# Shaping a minibinder for a Pseudonocardiales monooxygenase

The target is an antibiotic biosynthesis monooxygenase from Pseudonocardiales: MAIVVRAELRIAPGTREEFLKAATALTDAAAKEAGTLRYDWYTSDDPTEFVVIEEYADPDAALAHNQNCAVLLRRIGKVAEITSADLHGYLGPTLEAWVAERSFAHAYSPLG

The starting design is an 84-residue minibinder: MLSEEEKEKKRKRAKELKKQMLALMEQIKKNPSKEKIKKLIKAFKEWDKLADEIDEFDDELAKLFFDVIFEYGGEEVHKFIFIF

Modelled complex:
């Protein structure tokens, strides 16, 4: 069952170029991942605020993306803070644990 | 901001941690245990901090570490997930 994610990020001032390089590299990597169905970045009027919309075929696909991109994701984590994360679907125990430990994260089960 | 002497001391310690991490990863592949995983994570955290401080990050070593954690880390895996 698909996993759909919307995350909001705030980047440190002066790190926009570094962030955009990493976000582009993530998008390129995601395009090659069989289980990553969507990986789109969005910006706003605030140049430090970004949104990413992600879709994975199942929870294992989300974990595979994280494993494949772990170094890039760590690099972004040095310059960005997740301010909100909404995860939709049957997440499985690993993603459920991730959400449970983070007050900015929320899980939503499928309707019916 | 760091002197060359300070960088070299940190570089030496990072090299020691790399050797420790490589040995632990081989041990974990042969005979996994929660204790070895925790030791590996502790070594990685110190190595990662040093790499940041001297601005010298070893992408290959980090990738090996993450591959081991995602395969053998069990309950620890969620600590290394980034949702974005």
């Amino acid at each position: 069952m698909a996993i759909v994610v919307r995350a909001e990020l705030r980047i440190a001032p002066g790190t926009r170029e570094e962030f955009l390089k990493a976000a582009t590299a993530l998008t390129d990597a995601a395009a090659k991942e069989a289980g990553t169905l969507r990986y789109d970045w969005y910006t706003s009027d605030d140049p430090t605020e970004f949104v990413v919309i992600e879709e994975y075929a199942d929870p294992d696909a989300a974990l595979a993306h994280n494993q494949n991109c772990a170094v890039l994701l760590r690099r972004i984590g040095k310059v960005a803070e997740i301010t909100s994360a909404d995860l939709h679907g049957y997440l499985g125990p690993t993603l459920e644990a991730w959400v449970a430990e983070r007050s900015f994260a929320h899980a939503y089960s499928p309707l019916g | 901001m760091l002197s060359e002497e300070e960088k070299e001391k940190k570089r030496k310690r990072a090299k020691e941690l790399k050797k420790q991490m490589l040995a632990l990863m081989e041990q974990i592949k042969k005979n996994p245990s929660k204790e070895k995983i925790k030791k590996l994570i502790k070594a990685f955290k110190e190595w990662d901090k040093l790499a940041d401080e001297i601005d010298e990050f070893d992408d290959e070593l980090a990738k090996l570490f993450f591959d081991v954690i995602f395969e053998y880390g069990g309950e620890e895996v969620h600590k290394f997930i980034f949702i974005f």

The site combines charged, polar and hydrophobic surfaces. The target's Arg74, Arg75 and Lys78 pair with binder aspartates, while its helical stretch from Asn66 to Val71 supports the binder's third helix. The binder's tail, residues 81 to 84, lies among nonpolar target residues including Val5, Leu9, Leu73, Leu87 and Trp98.

All structures and outcomes here are computed rather than measured. Each candidate is made from, and compared with, the best design so far, called the incumbent.

## 1. Asp52→Gly

The Asp52→Gly mutant is predicted to bind less avidly than the incumbent. In the binder's second helix, Asp52 forms salt bridges with target Arg74 and Lys78. Glycine forfeits both and may also loosen the helix.

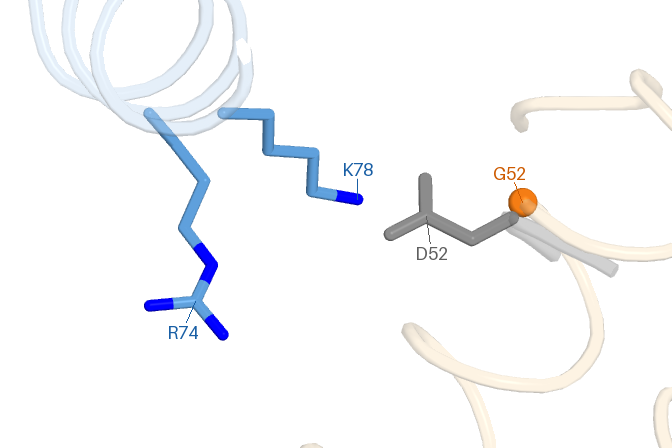
Asp52→Gly, with the old side chain in gray, the new residue in orange, and target Arg74 and Lys78 in blue. The close-ups each come from a single predicted structure, whose polar contacts are dashed; the text counts only contacts that most of the models share.

## 2. Ile81→Leu

Swap in Ile81→Leu and predicted binding ends up about the same, so the incumbent stays. Either isomer rests this tail position against target Leu63, Asn66 and Trp98 and keeps a backbone hydrogen bond to Trp98.

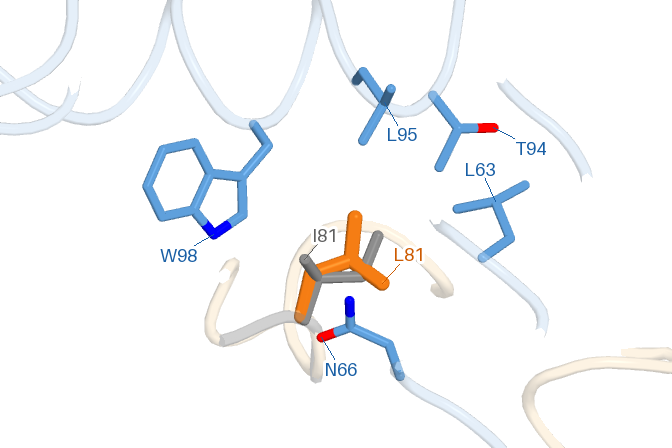
Ile81→Leu beside target Leu63, Asn66 and Trp98.

## 3. Phe70→Trp

As modelled, Phe70→Trp is a large loss for binding. Phe70, in the third helix, lies against target Asn66 and Gln67. Tryptophan also reaches target Leu63, but contacts elsewhere disappear, including binder Asp67's hydrogen bond to target Gln67. The larger ring may unsettle the surrounding fit.

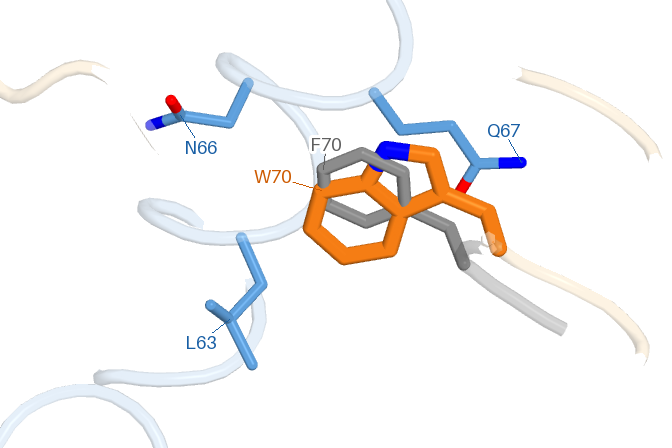
Phe70→Trp with target Leu63, Asn66 and Gln67.

## 4. Asp48→Tyr/Phe70→Asn

Against the target, the Asp48→Tyr/Phe70→Asn form is predicted to perform far worse than the incumbent. It removes both an aromatic ring and a second-helix charge that pairs with target Arg74 and Lys78. The binder cannot be placed reliably, leaving its new contacts unknown.

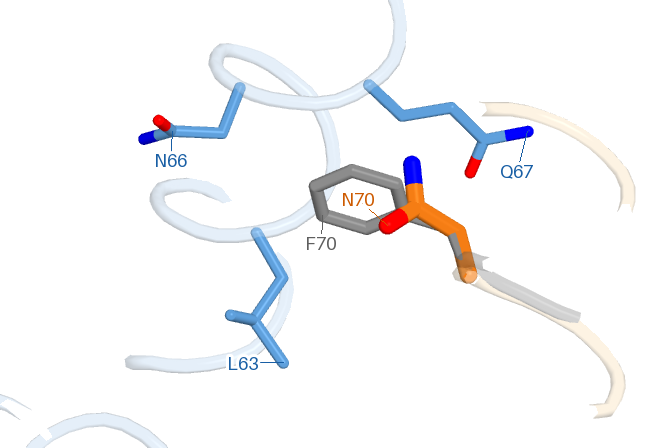
Phe70→Asn laid onto the earlier design's pose, near target Leu63, Asn66 and Gln67.

## 5. Phe70→Asn

The Phe70→Asn mutant is expected to bind far less avidly, even with binder Asp48 intact. The small amide touches target Gln67 but no longer Asn66, and the binder loses Asp52's salt bridges and Asp67's hydrogen bond. The phenyl ring plausibly helps seat the wider interface.

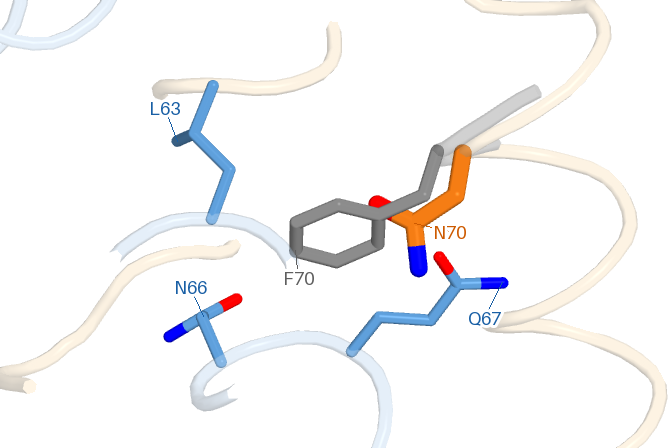
Phe70→Asn beside target Leu63, Asn66 and Gln67.

## 6. Phe66→Ala

Introduce Phe66→Ala and computed binding ends up much like that of the incumbent, which stays. This third-helix ring covers target Ala70, Val71 and Arg74, whereas alanine only grazes Gln67 and Ala70. The contacts do not explain why so much packing is dispensable.

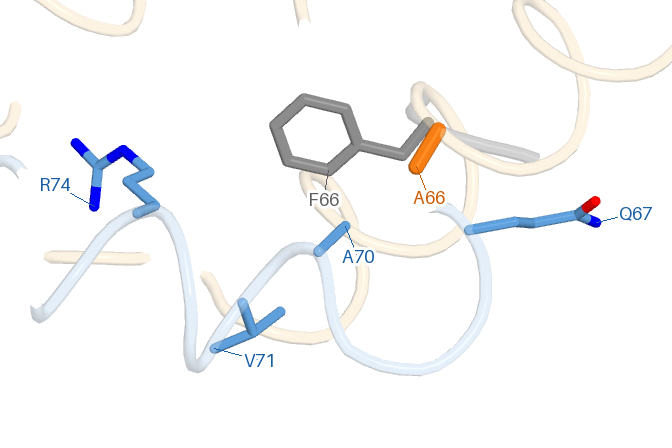
Phe66→Ala with target Gln67, Ala70, Val71 and Arg74.

## 7. Lys63→Arg/Ile81→Val

By prediction, Lys63→Arg/Ile81→Val is neutral for binding, and neither mutation is kept. Arginine moves a third-helix hydrogen bond from the backbone of target Gln67 to that of Asn68. Valine loses target Leu63 but retains Asn66 and Trp98, which may suffice.

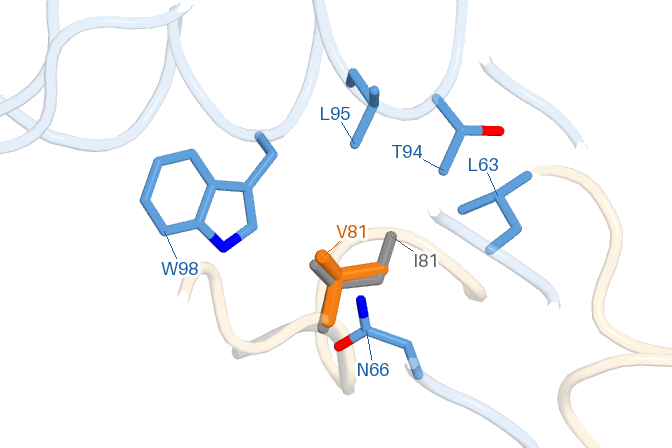
Ile81→Val near target Leu63, Asn66 and Trp98.

## 8. Ala62→Lys

The Ala62→Lys form performs worse than the incumbent in the model. Both side chains merely brush target Val71 from the third helix. Among other shifts, binder Asp52 and Phe57 lose contact with target Arg74. An added positive charge may be unwelcome near this basic patch.

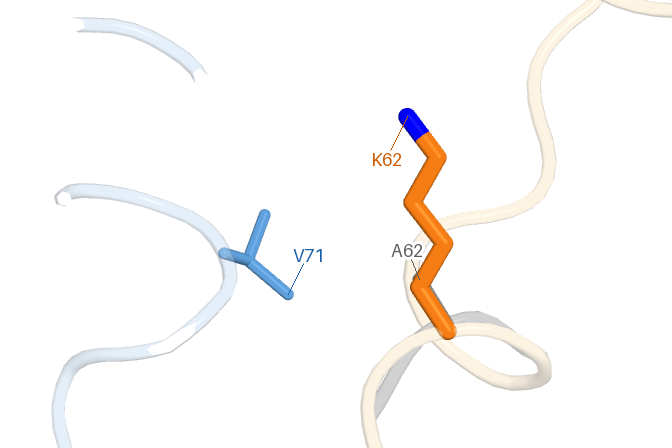
Ala62→Lys beside target Val71.

## 9. Leu64→Asp/Ile81→Leu

The Leu64→Asp/Ile81→Leu mutant is predicted to bind about as the incumbent does, and is set aside. Binder position 64, in the third helix, has no lasting target contact before or after, and leucine again reproduces the contacts of Ile81.

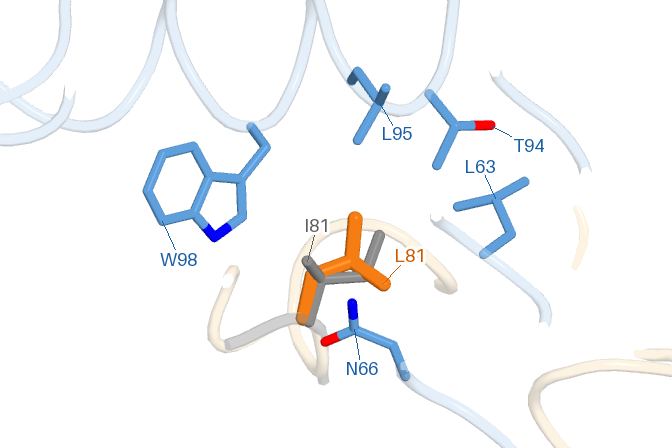
Ile81→Leu with target Leu63, Asn66 and Trp98.

## 10. Phe66→Leu/Phe70→Tyr

Swap in Phe66→Leu/Phe70→Tyr and the design ends up a weaker predicted binder. Leucine keeps only target Ala70, while tyrosine stays against target Gln67 but trades packing on Asn66 for a hydrogen bond. Since binder position 66 tolerates alanine, tyrosine is the likelier cause, though it is not tested alone.

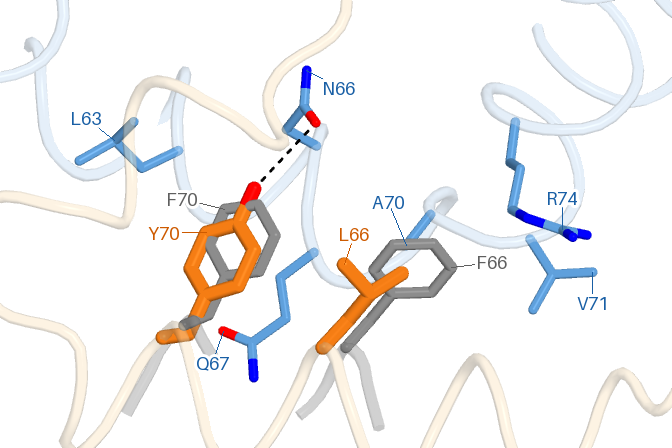
Phe66→Leu/Phe70→Tyr near target Asn66, Gln67, Ala70 and Val71.

## 11. Phe70→Tyr/Phe82→Ser

As computed, Phe70→Tyr/Phe82→Ser is a loss for binding. Tyrosine here preserves packing against target Asn66 and Gln67. In the tail, serine gives up Phe82's hold on target Leu73 and Arg74 and its backbone hydrogen bond to Asn66. Lost hydrophobic surface may contribute, but the two effects cannot be separated.

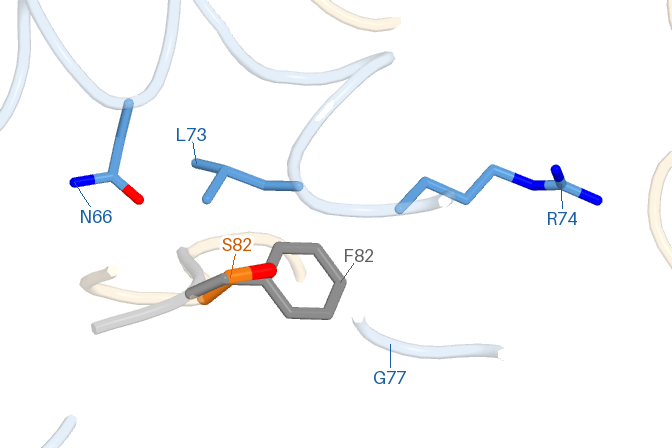
Phe82→Ser with target Asn66, Leu73, Arg74 and Gly77.

## 12. Ala62→Ser/Lys79→Gln

Against the target, the Ala62→Ser/Lys79→Gln form is expected to perform worse. Before and after, position 62 skims target Val71, and position 79, in the fourth helix, skims target Arg102. Binder Asp52 and Phe82 let go of target Arg74, suggesting an indirect effect that cannot be assigned to either mutation.

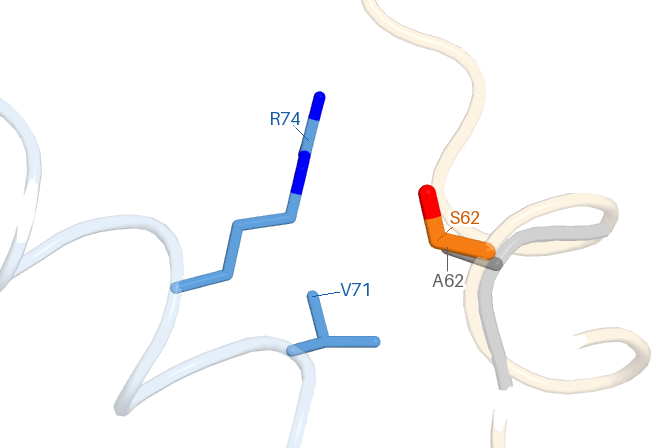
Ala62→Ser near target Val71 and Arg74.

## 13. Asp59→Tyr/Phe70→Leu

The Asp59→Tyr/Phe70→Leu mutant is predicted to bind far less avidly. In the third helix, tyrosine still meets target Val71 but cannot replace the salt bridge to Arg75. Leucine keeps target Gln67 and loses Asn66. Either mutation, or both, could be responsible.

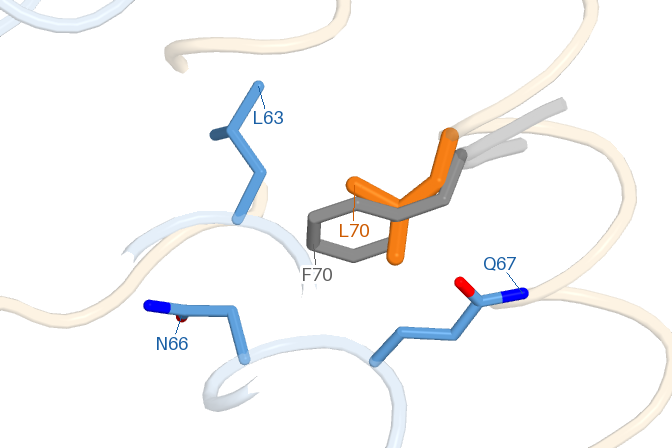
Phe70→Leu beside target Leu63, Asn66 and Gln67.

## 14. Phe70→Gln

Introduce Phe70→Gln and modelled binding ends up much weaker. Glutamine makes hydrogen bonds to target Gln67 and the backbone of Leu63, yet no longer lies against Asn66. Polar bonds, which compete with water, apparently do not repay the loss of the ring.

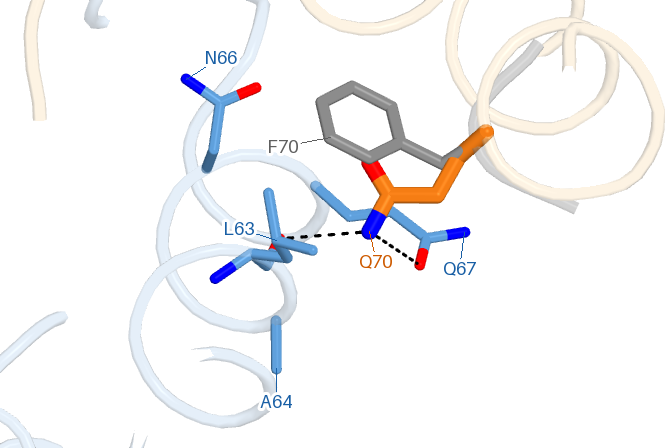
Phe70→Gln with target Leu63, Ala64, Asn66 and Gln67.

## 15. Phe84→Leu

By prediction, Phe84→Leu is a gain for binding, and this candidate becomes the incumbent. The terminal phenylalanine sits among target Leu9, Trp41, Leu73, Ile76 and Ile82. Leucine instead meets target Val5, Leu87 and Trp98, keeping a backbone hydrogen bond to Tyr39 but losing one to Glu54. The smaller hydrophobic side chain may let the tail settle more comfortably.

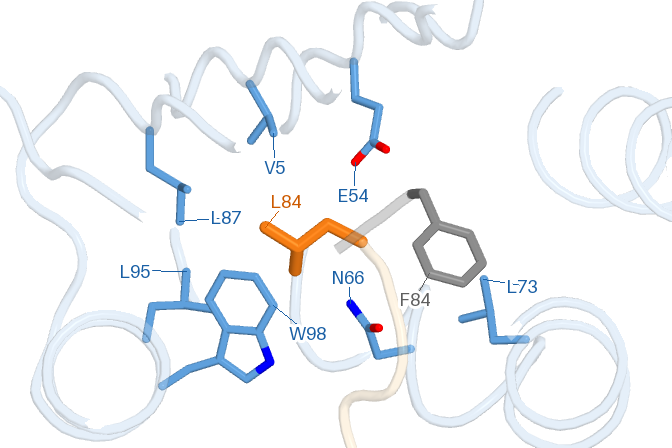
Phe84→Leu among target Val5, Leu73, Leu87 and Trp98.

## 16. Phe44→Tyr/Lys63→Gln

The Phe44→Tyr/Lys63→Gln form is predicted to outperform the incumbent, and both mutations are carried forward with Leu84. In the second helix, tyrosine lightly touches target Arg74, where phenylalanine has no persistent contact. Glutamine preserves lysine's hydrogen bond to the backbone of target Gln67. Shedding positive charge near a basic surface may help, but neither mutation can be credited alone.

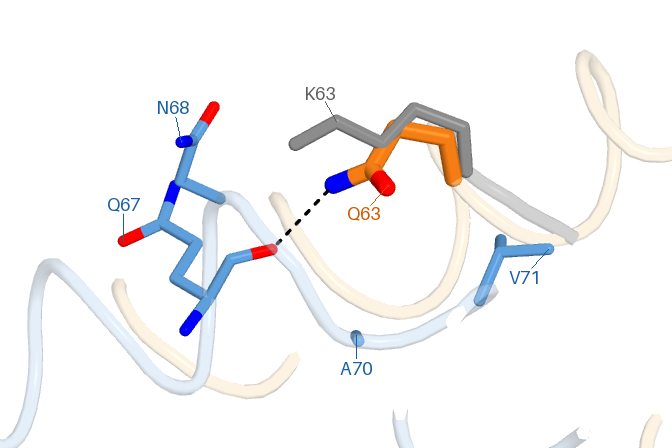
Lys63→Gln beside target Gln67, Asn68, Ala70 and Val71.

## 17. Lys45→Glu

The Lys45→Glu mutant is expected to bind less avidly than the new incumbent. Neither residue steadily engages the target from this second-helix position. Binder Phe82 shifts from target Arg74 toward Ile76 and Gly77, but the contacts offer no clear cause.

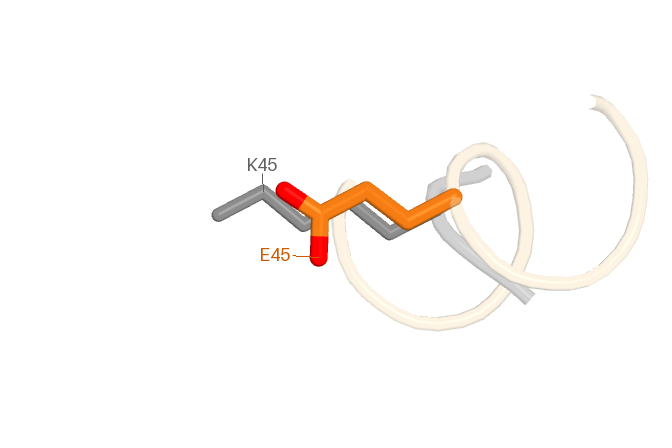
Lys45→Glu, with no target residue close enough to be drawn.

## 18. Lys45→Glu/Ile81→Leu

Swap in Lys45→Glu/Ile81→Leu and predicted binding ends up weaker, so the incumbent stands. Binder Glu45 again finds no partner, while leucine adds target Leu63 to the existing contacts with Asn66 and Trp98. The earlier single mutations point to glutamate as the liability.

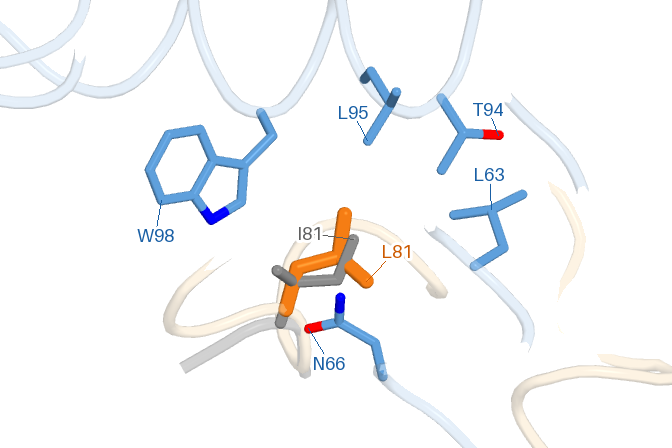
Ile81→Leu near target Leu63, Asn66 and Trp98.

## The resulting design and the target's preferences

The best design is candidate 16, which carries Phe44→Tyr/Lys63→Gln/Phe84→Leu and is predicted to bind better than the start, with a confidently modelled interface: MLSEEEKEKKRKRAKELKKQMLALMEQIKKNPSKEKIKKLIKAYKEWDKLADEIDEFDDELAQLFFDVIFEYGGEEVHKFIFIL

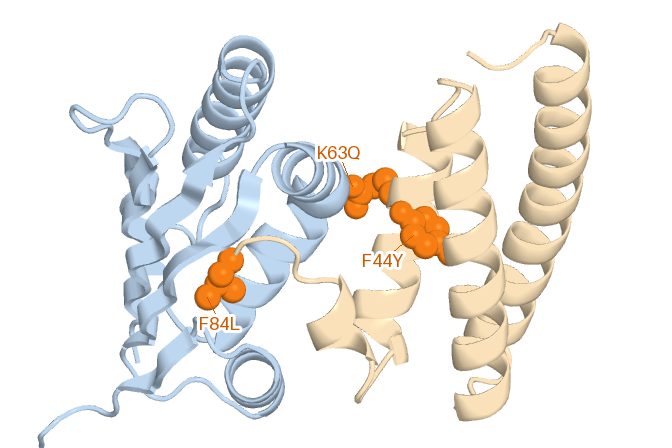
The whole final complex, with the target pale blue, the binder pale orange, and the side chains of Phe44→Tyr/Lys63→Gln/Phe84→Leu as orange spheres.

The predictions favor phenylalanine at binder position 70, against target Asn66 and Gln67. Tryptophan, asparagine and glutamine each cost heavily there, and candidates carrying tyrosine or leucine also lose, though always alongside a second mutation.

They also favor aspartates at binder positions 48, 52 and 59, facing target Arg74, Arg75 and Lys78, although only Asp52 is tested alone. Tyr44 and Gln63 are preferred as a pair. Negative charge does not help everywhere: glutamate at binder position 45 is best avoided, as is lysine at 62. Position 66, despite its broad contacts, tolerates alanine.

Finally, the predictions favor a hydrophobic tail. Binder position 81 accepts branched aliphatic side chains against target Trp98, and binder Phe82 covers target Leu73 and Arg74. In the final model the last two residues have largely exchanged partners, with Ile83 against target Leu9, Ile76 and Ile82, and Leu84 against target Val5, Leu87, Leu95 and Trp98. At that terminal position, leucine is preferred to the bulkier phenylalanine.